# Designing a minibinder against a Pseudomonas histidine kinase

The target is a histidine kinase from Pseudomonas, possibly a single domain of it.

Target sequence: MKTQKIPAIIDNQKTEVTVKYDTSKLIMVFSEADNFKTIYEGIDMYVCLAKIRADFPHITFLCKGAKINVKPSRMASQMSAGLVAYEMTLGRQASNEDLVHLFDYEEENLTSNPQEQIDFFKKWLESLRAQDYEKFN

The binder is an 88-residue minibinder, starting from: MDKELELRFKFFKKAVKQYKEAKENGEDFEFEFDEDDDYYDELKEFYYTSGGLHLSILKKFLKVNLDPTDEEILELIKESFEEFKKLL

The predicted pose of the binder on its target:
Amino acid sequence: MKTQKIPAIIDNQKTEVTVKYDTSKLIMVFSEADNFKTIYEGIDMYVCLAKIRADFPHITFLCKGAKINVKPSRMASQMSAGLVAYEMTLGRQASNEDLVHLFDYEEENLTSNPQEQIDFFKKWLESLRAQDYEKFN
Amino acid sequence: MDKELELRFKFFKKAVKQYKEAKENGEDFEFEFDEDDDYYDELKEFYYTSGGLHLSILKKFLKVNLDPTDEEILELIKESFEEFKKLL
């Protein structure tokens, strides 16, 4: 199991939290106070972190995995266990330069609600579809 | 075949067909989606995230062989995974 420190904000105070994860078992362990540990399961580490973030909405996790426009593709999920994901820009196809690591530092456009990341991804796909229609018109 | 492999295989089969049609018509190849496809949304996600890598590998093959067998398509899919792995 690997240990990862993540910068965080709790009660408007910059602090640090710790997760432990296992990419073979597809689990992540988190404890806010180091005295209780809950095991989170998912198809990848991005989903595991999303479940933690949903259970602890009072914690702002300062990482790319919490950014509204960051999500792994199916290949990134499968090949990296979600440790690598795409940072998406509306109207622009993703490329290799848009690959970021789940735990890379980030302080902008974060969300405690994983559904907002899913909604952004659908909006991103639609933004590309709209460009396709205008290209043909 | 698992769902991820099936998706990539379907993508390559569609791309081969469209590449051959574009070449026969003297046109530039451009991948086109079919909204009636059972995998339409998945193919769009795949294309806009990983499809460029897959198409690059496929286009190199099609320059010398326009009729890949299913086994050759599976090897191209495997090559695409190995190339993506280098980015991790």
């Amino acid at each position: 199991m690997k240990t990862q420190k993540i910068p965080a904000i709790i009660d408007n105070q910059k602090t640090e939290v710790t997760v432990k994860y296992d990419t073979s078992k597809l689990i992540m362990v988190f404890s806010e106070a180091d005295n209780f540990k809950t095991i989170y399961e998912g198809i990848d580490m991005y989903v595991c972190l999303a479940k933690i973030r949903a259970d602890f909405p009072h914690i702002t996790f300062l990482c790319k995995g919490a950014k509204i426009n960051v999500k792994p593709s199916r290949m990134a999920s499968q090949m990296s266990a979600g440790l690598v994901a795409y940072e998406m820009t509306l109207g622009r196809q993703a490329s290799n330069e848009d690959l970021v690591h789940l735990f890379d530092y980030e302080e902008e456009n974060l969300t405690s609600n994983p559904q907002e990341q899913i909604d952004f991804f659908k909006k991103w796909l639609e933004s590309l579809r709209a460009q396709d229609y205008e290209k043909f018109n | 075949m698992d769902k991820e492999l099936e998706l990539r295989f379907k993508f390559f089969k569609k791309a081969v067909k469209q590449y051959k049609e574009a070449k026969e018509n003297g046109e530039d190849f451009e991948f086109e989606f079919d909204e009636d496809d059972d995998y339409y949304d998945e193919l769009k996600e795949f294309y806009y995230t990983s499809g460029g890598l897959h198409l690059s590998i496929l286009k190199k093959f099609l320059k010398v062989n326009l009729d890949p067998t299913d086994e050759e398509i599976l090897e191209l899919i495997k090559e695409s995974f190995e190339e993506f792995k280098k980015l991790l």

The target's site is mostly helical. It includes a nonpolar patch around M75, A76 and M79, another around F121, W124 and L128, loop residues S73, Q93 and A94, and charged R74, R129, D132 and K135. At the start, binder helix 3 lies against the methionine patch, while helix 2 meets the loops and the region around W124. All structures and binding outcomes here come from computation, not experiment.

Every substitution is in the binder and is made on the current lead, the best design so far.

1. Q: Should the variant with E4F and F84L bind worse than the starting design?

A: Yes, it is predicted to bind far worse. Binder E4 in helix 1 normally forms a salt bridge with target R74, and binder F84 in helix 3 rests against target M75, A76 and M79. The variant cannot be placed reliably on the target. Losing either the charge or the ring at 84 could be responsible.

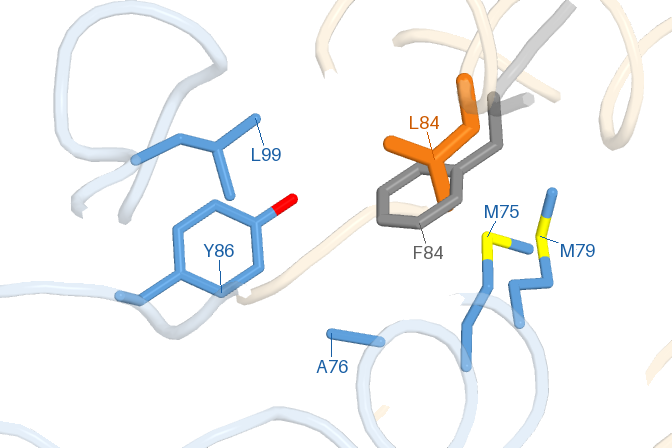
F84L beside target M75, A76 and M79, with the old side chain gray, the new one orange and target residues blue. In every panel, a dashed line is a polar contact in that particular model; the text follows the consensus of the predictions, so the two can differ.

2. Q: Is E45F better, worse or the same for binding?

A: Worse, by prediction. Binder E45 in helix 2 touches target R74 and F121 and hydrogen-bonds to the R74 backbone. A phenylalanine side chain cannot make that bond, which may matter, but the variant's placement is too uncertain to tell.

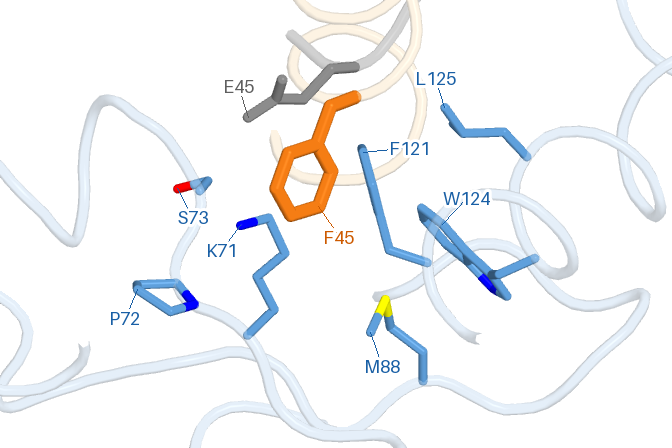
E45F near target S73, F121 and W124.

3. Q: Evaluate K44Q: better binder, worse binder or equivalent?

A: Equivalent, as modelled. Binder K44 in helix 2 puts a positive charge near target R129, also positive. Glutamine instead touches and hydrogen-bonds to that arginine. The pairing looks more favorable but brings no clear gain, so the starting design stays.

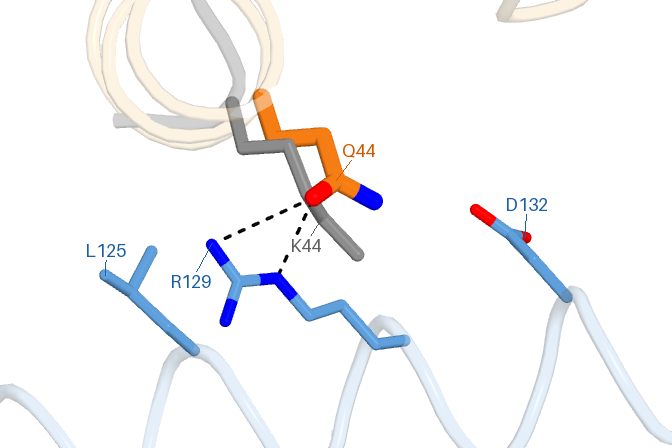
K44Q with target L125, R129 and D132.

4. Q: Suppose someone swaps in S50D. Is that an upgrade?

A: Yes, a large predicted upgrade, and it becomes the current lead. Binder S50 in helix 2 only grazes target S73 and M75. Aspartate hydrogen-bonds to target S73 and Y86 and sits against M75, so its carboxylate probably reaches partners that serine cannot. Elsewhere, binder F84 gains contact with target L99, and binder E45 stops resting against target R74.

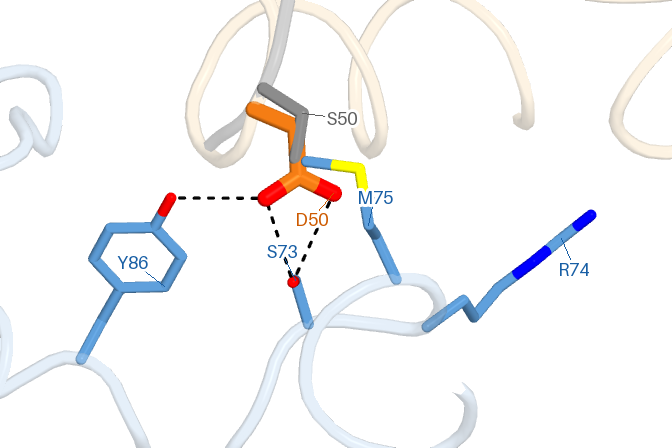
S50D among target S73, R74, M75 and Y86.

5. Q: Should K85R bind worse than the current lead?

A: No, it is expected to bind about the same, and it is not kept. Lysine and arginine at this helix 3 position both lean on target M79, and either long side chain seems to serve.

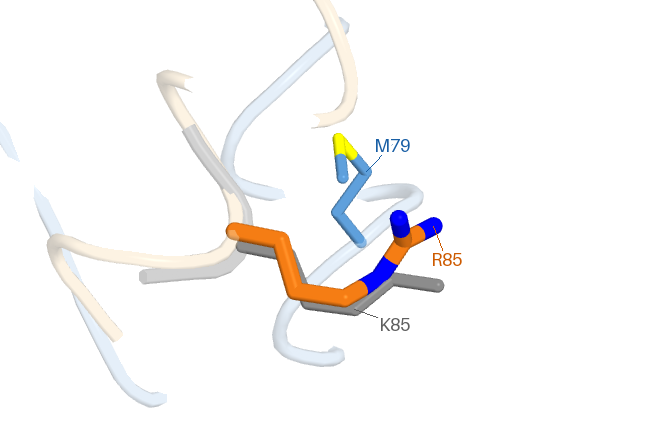
K85R beside target M79.

6. Q: Is D50Y better, worse or the same?

A: Far worse, in the prediction. The substitution removes the carboxylate that bonds to target S73 and Y86, and no dependable bound arrangement emerges. Tyrosine can form hydrogen bonds too, but its ring is probably too bulky here.

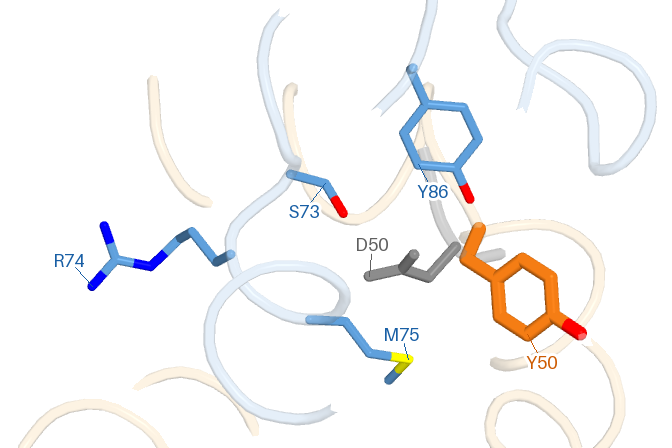
D50Y with target S73, M75 and Y86.

7. Q: Evaluate E4D with L88I: better binder, worse binder or equivalent?

A: A better binder, as computed, and both substitutions join S50D in the current lead. The shorter binder D4 gives up the salt bridge to target R74 and only brushes R74 and Q78. At the binder's C terminus, I88 meets target M79, S80 and V84, just as leucine does.

In helix 2, binder D50 trades its hydrogen bond to target Y86 for one to the M75 backbone, and binder T49 shifts its packing from target Y86 to F121. The fit may improve overall, but neither substitution can be credited alone.

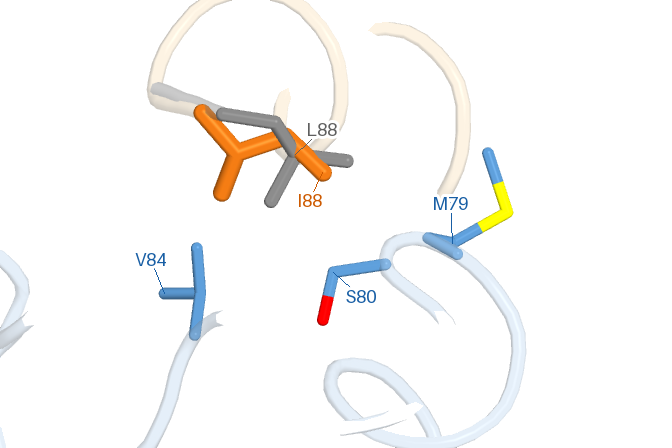
L88I against target M79, S80 and V84.

8. Q: Suppose G52I and F81M go in together. Is that an upgrade?

A: No, a large predicted downgrade. Binder G52 in helix 2 scarcely reaches target Q93, whereas isoleucine presses against Q93 and S95. Binder F81 in helix 3 spans target M75 and M79, but methionine keeps only M79. New contacts from binder D4 and L7 to target R74, and from binder R8 to target Q78, do not compensate.

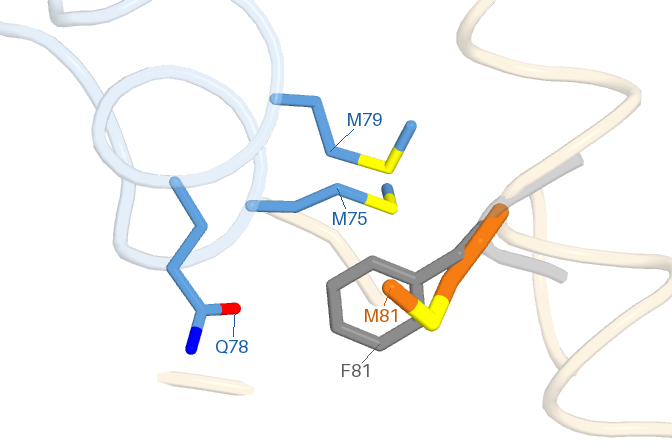
F81M near target M75, Q78 and M79.

9. Q: Should F81M alone bind worse than the current lead?

A: Yes, its predicted binding is worse. Binder M81 again holds target M79 and misses M75, suggesting that a broad ring covers this patch better than a flexible chain. Binder T49 also loses target F121, while binder D4 gains a salt bridge to target R74.

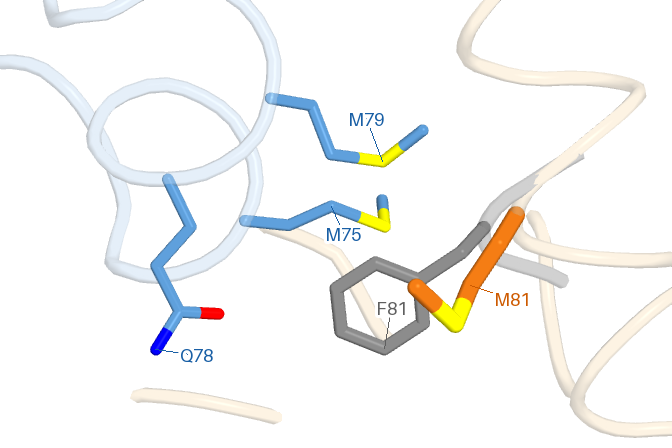
F81M beside target M75 and M79.

10. Q: Is G52I alone better, worse or the same?

A: Far worse, as modelled. Isoleucine adds contact with target Q93, but binder Y48 loses its backbone-to-backbone hydrogen bond with target A94. Glycine has no side chain and probably lets helix 2 approach this target loop closely.

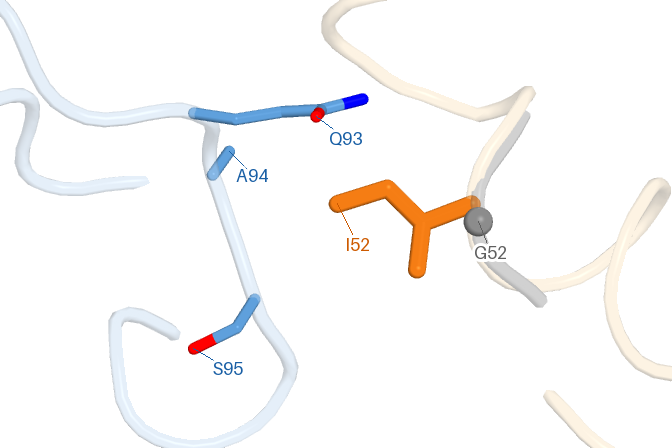
G52I with target Q93, A94 and S95.

11. Q: Evaluate E30K with F81M: better binder, worse binder or equivalent?

A: A far worse binder, by prediction. Binder E30, in a loop, forms a salt bridge with target K135; lysine loses it and only skims target D132. Binder M81 again lacks target M75. The drop exceeds that of F81M alone, which suggests that the charge reversal has its own cost.

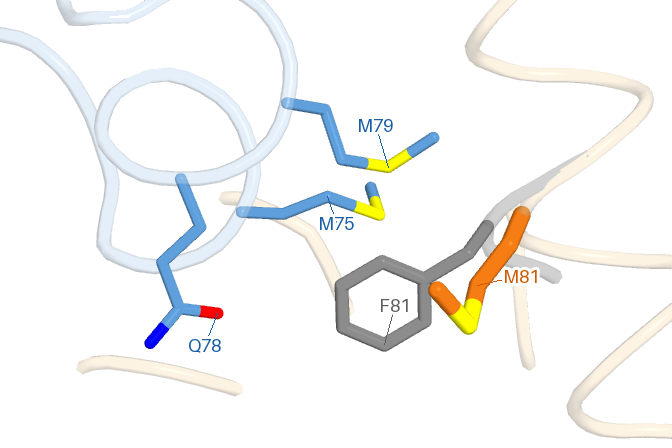
F81M with target M75, Q78 and M79.

12. Q: Suppose someone swaps in G52I and V64E. Is that an upgrade?

A: No, a computed downgrade. Binder I52 lies against target Q93, and the backbone bond from binder Y48 to target A94 is again missing. Binder position 64 in helix 2 makes no lasting target contact as either residue. The contacts do not clearly explain why the loss is milder than with G52I alone.

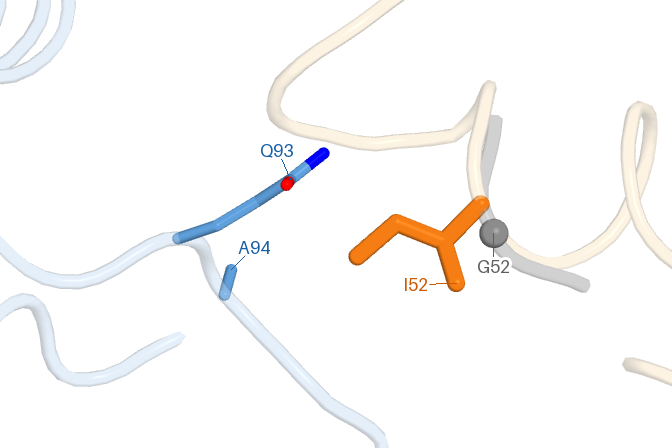
G52I beside target Q93 and A94.

13. Q: Should E79K bind worse than the current lead?

A: No, predicted binding is about the same, and the current lead stands. Neither residue at this helix 3 position steadily touches the target, which probably explains why the charge reversal is tolerated.

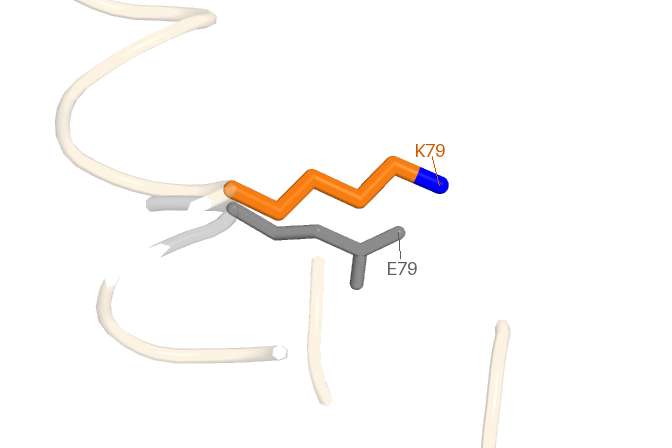
E79K, with no target residue close enough to draw.

14. Q: Is F81Y better, worse or the same?

A: About the same, as computed, so binder F81 stays. Tyrosine preserves contact with both target M75 and M79, supporting the idea that the ring matters. Binder T49 and D50 shift contacts back to target Y86, and binder D4 pairs with target R74, with no clear net effect.

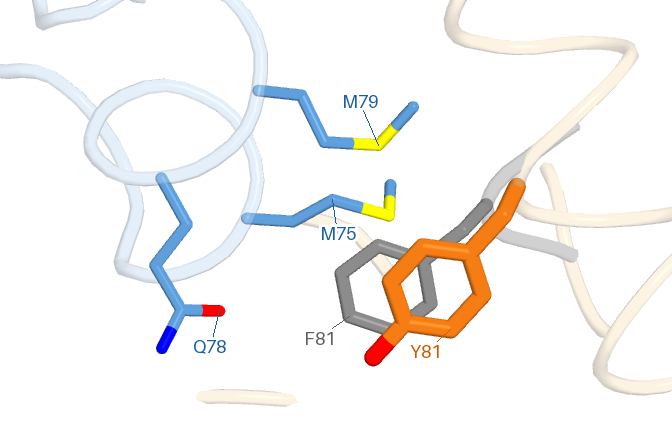
F81Y near target M75, Q78 and M79.

15. Q: Evaluate S80V with F81I: better binder, worse binder or equivalent?

A: A worse binder, in the prediction. In helix 3, binder S80 hardly meets target M75, while valine settles against it. Binder I81, however, keeps target M79 and loses M75. This resembles F81M and points to the missing ring, although neither substitution is tested alone.

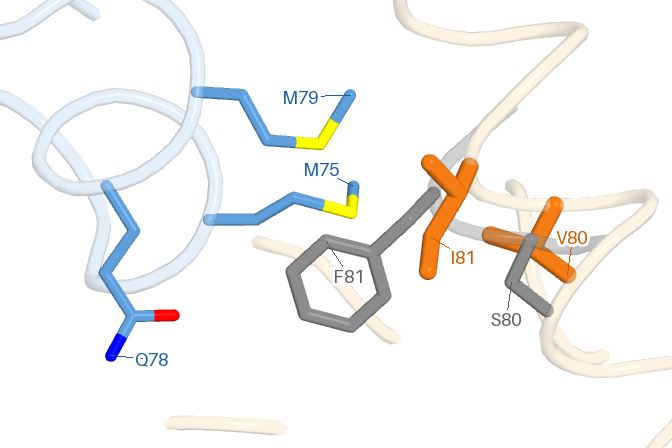
F81I and S80V with target M75, Q78 and M79.

16. Q: Suppose I57V goes in. Is that an upgrade?

A: No, it is modelled as more of a wash and is not carried forward. Neither isoleucine nor the smaller valine at this helix 2 position has a persistent target contact.

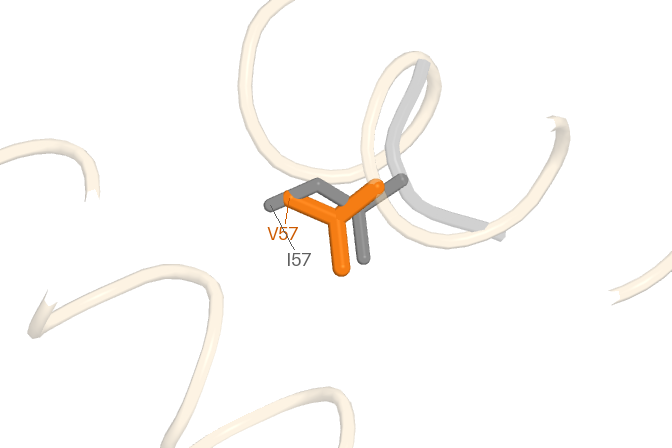
I57V, with no target residue near enough to show.

17. Q: Should G52I with H54M bind worse than the current lead?

A: Yes, it is expected to bind far worse. Binder I52 again meets target Q93, while binder position 54 in helix 2 touches target M75 as either histidine or methionine. These contacts do not explain the loss, but G52I alone fares similarly and is the likely cause.

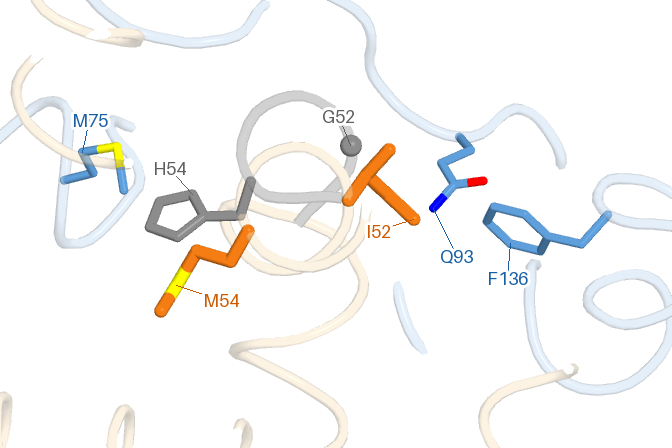
G52I and H54M with target M75, Q93 and F136.

18. Q: Is D50I better, worse or the same?

A: Far worse, by prediction. Binder D50 hydrogen-bonds to target S73 and the M75 backbone, and with isoleucine no trustworthy placement is found. A branched, nonpolar side chain probably leaves those polar groups unsatisfied and may crowd them.

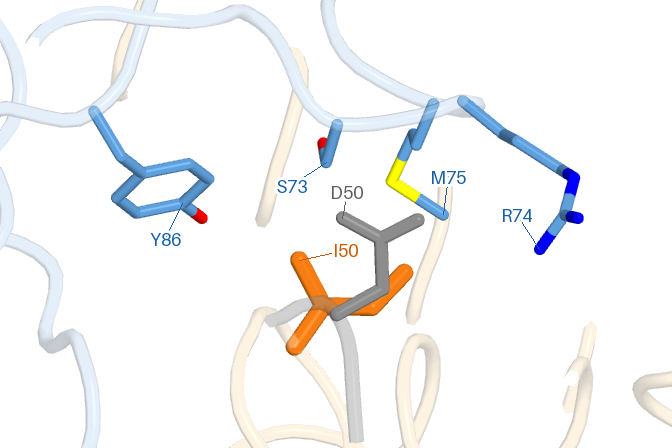
D50I among target S73, R74, M75 and Y86.

The best design is the lead from step 7. It carries E4D, S50D and L88I and is predicted to bind far better than the start, with a confidently modelled interface.

Final sequence: MDKDLELRFKFFKKAVKQYKEAKENGEDFEFEFDEDDDYYDELKEFYYTDGGLHLSILKKFLKVNLDPTDEEILELIKESFEEFKKLI

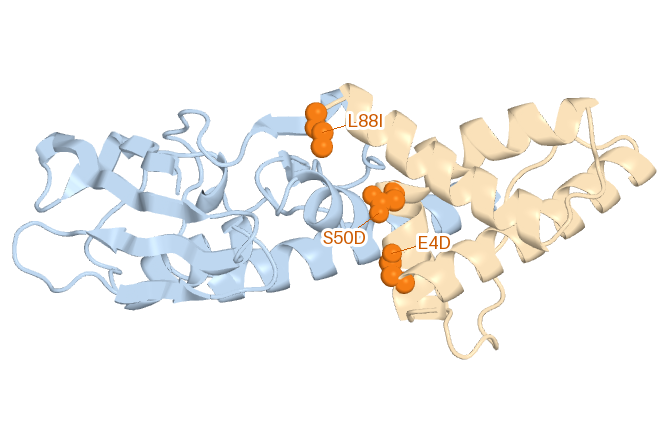
The final complex, with the target pale blue, the binder pale orange and the side chains changed from the start as orange spheres.

In binder helix 2, the predictions favor aspartate at 50, a compact hydrogen-bond acceptor for target S73 and the M75 backbone. Serine, tyrosine and isoleucine all fare far worse there. They also favor glycine over isoleucine at 52, beside target Q93. Binder Y48 and T49 lie against target W124 and its neighbors, and Y48 bonds to target A94 and D132, though neither binder position is varied.

On the target's methionine patch, the predictions favor an aromatic ring at binder position 81, either phenylalanine or tyrosine, spanning target M75 and M79. Binder F84, L87 and I88 extend this nonpolar face toward target V84 and L99. Glutamate is preferred to phenylalanine at binder position 45, and appears useful at 30, opposite target K135.

The substitutions to avoid are bulky residues at binder positions 50 and 52, loss of the ring at 81, and probably a positive charge at 30. An added contact alone does not ensure better predicted binding.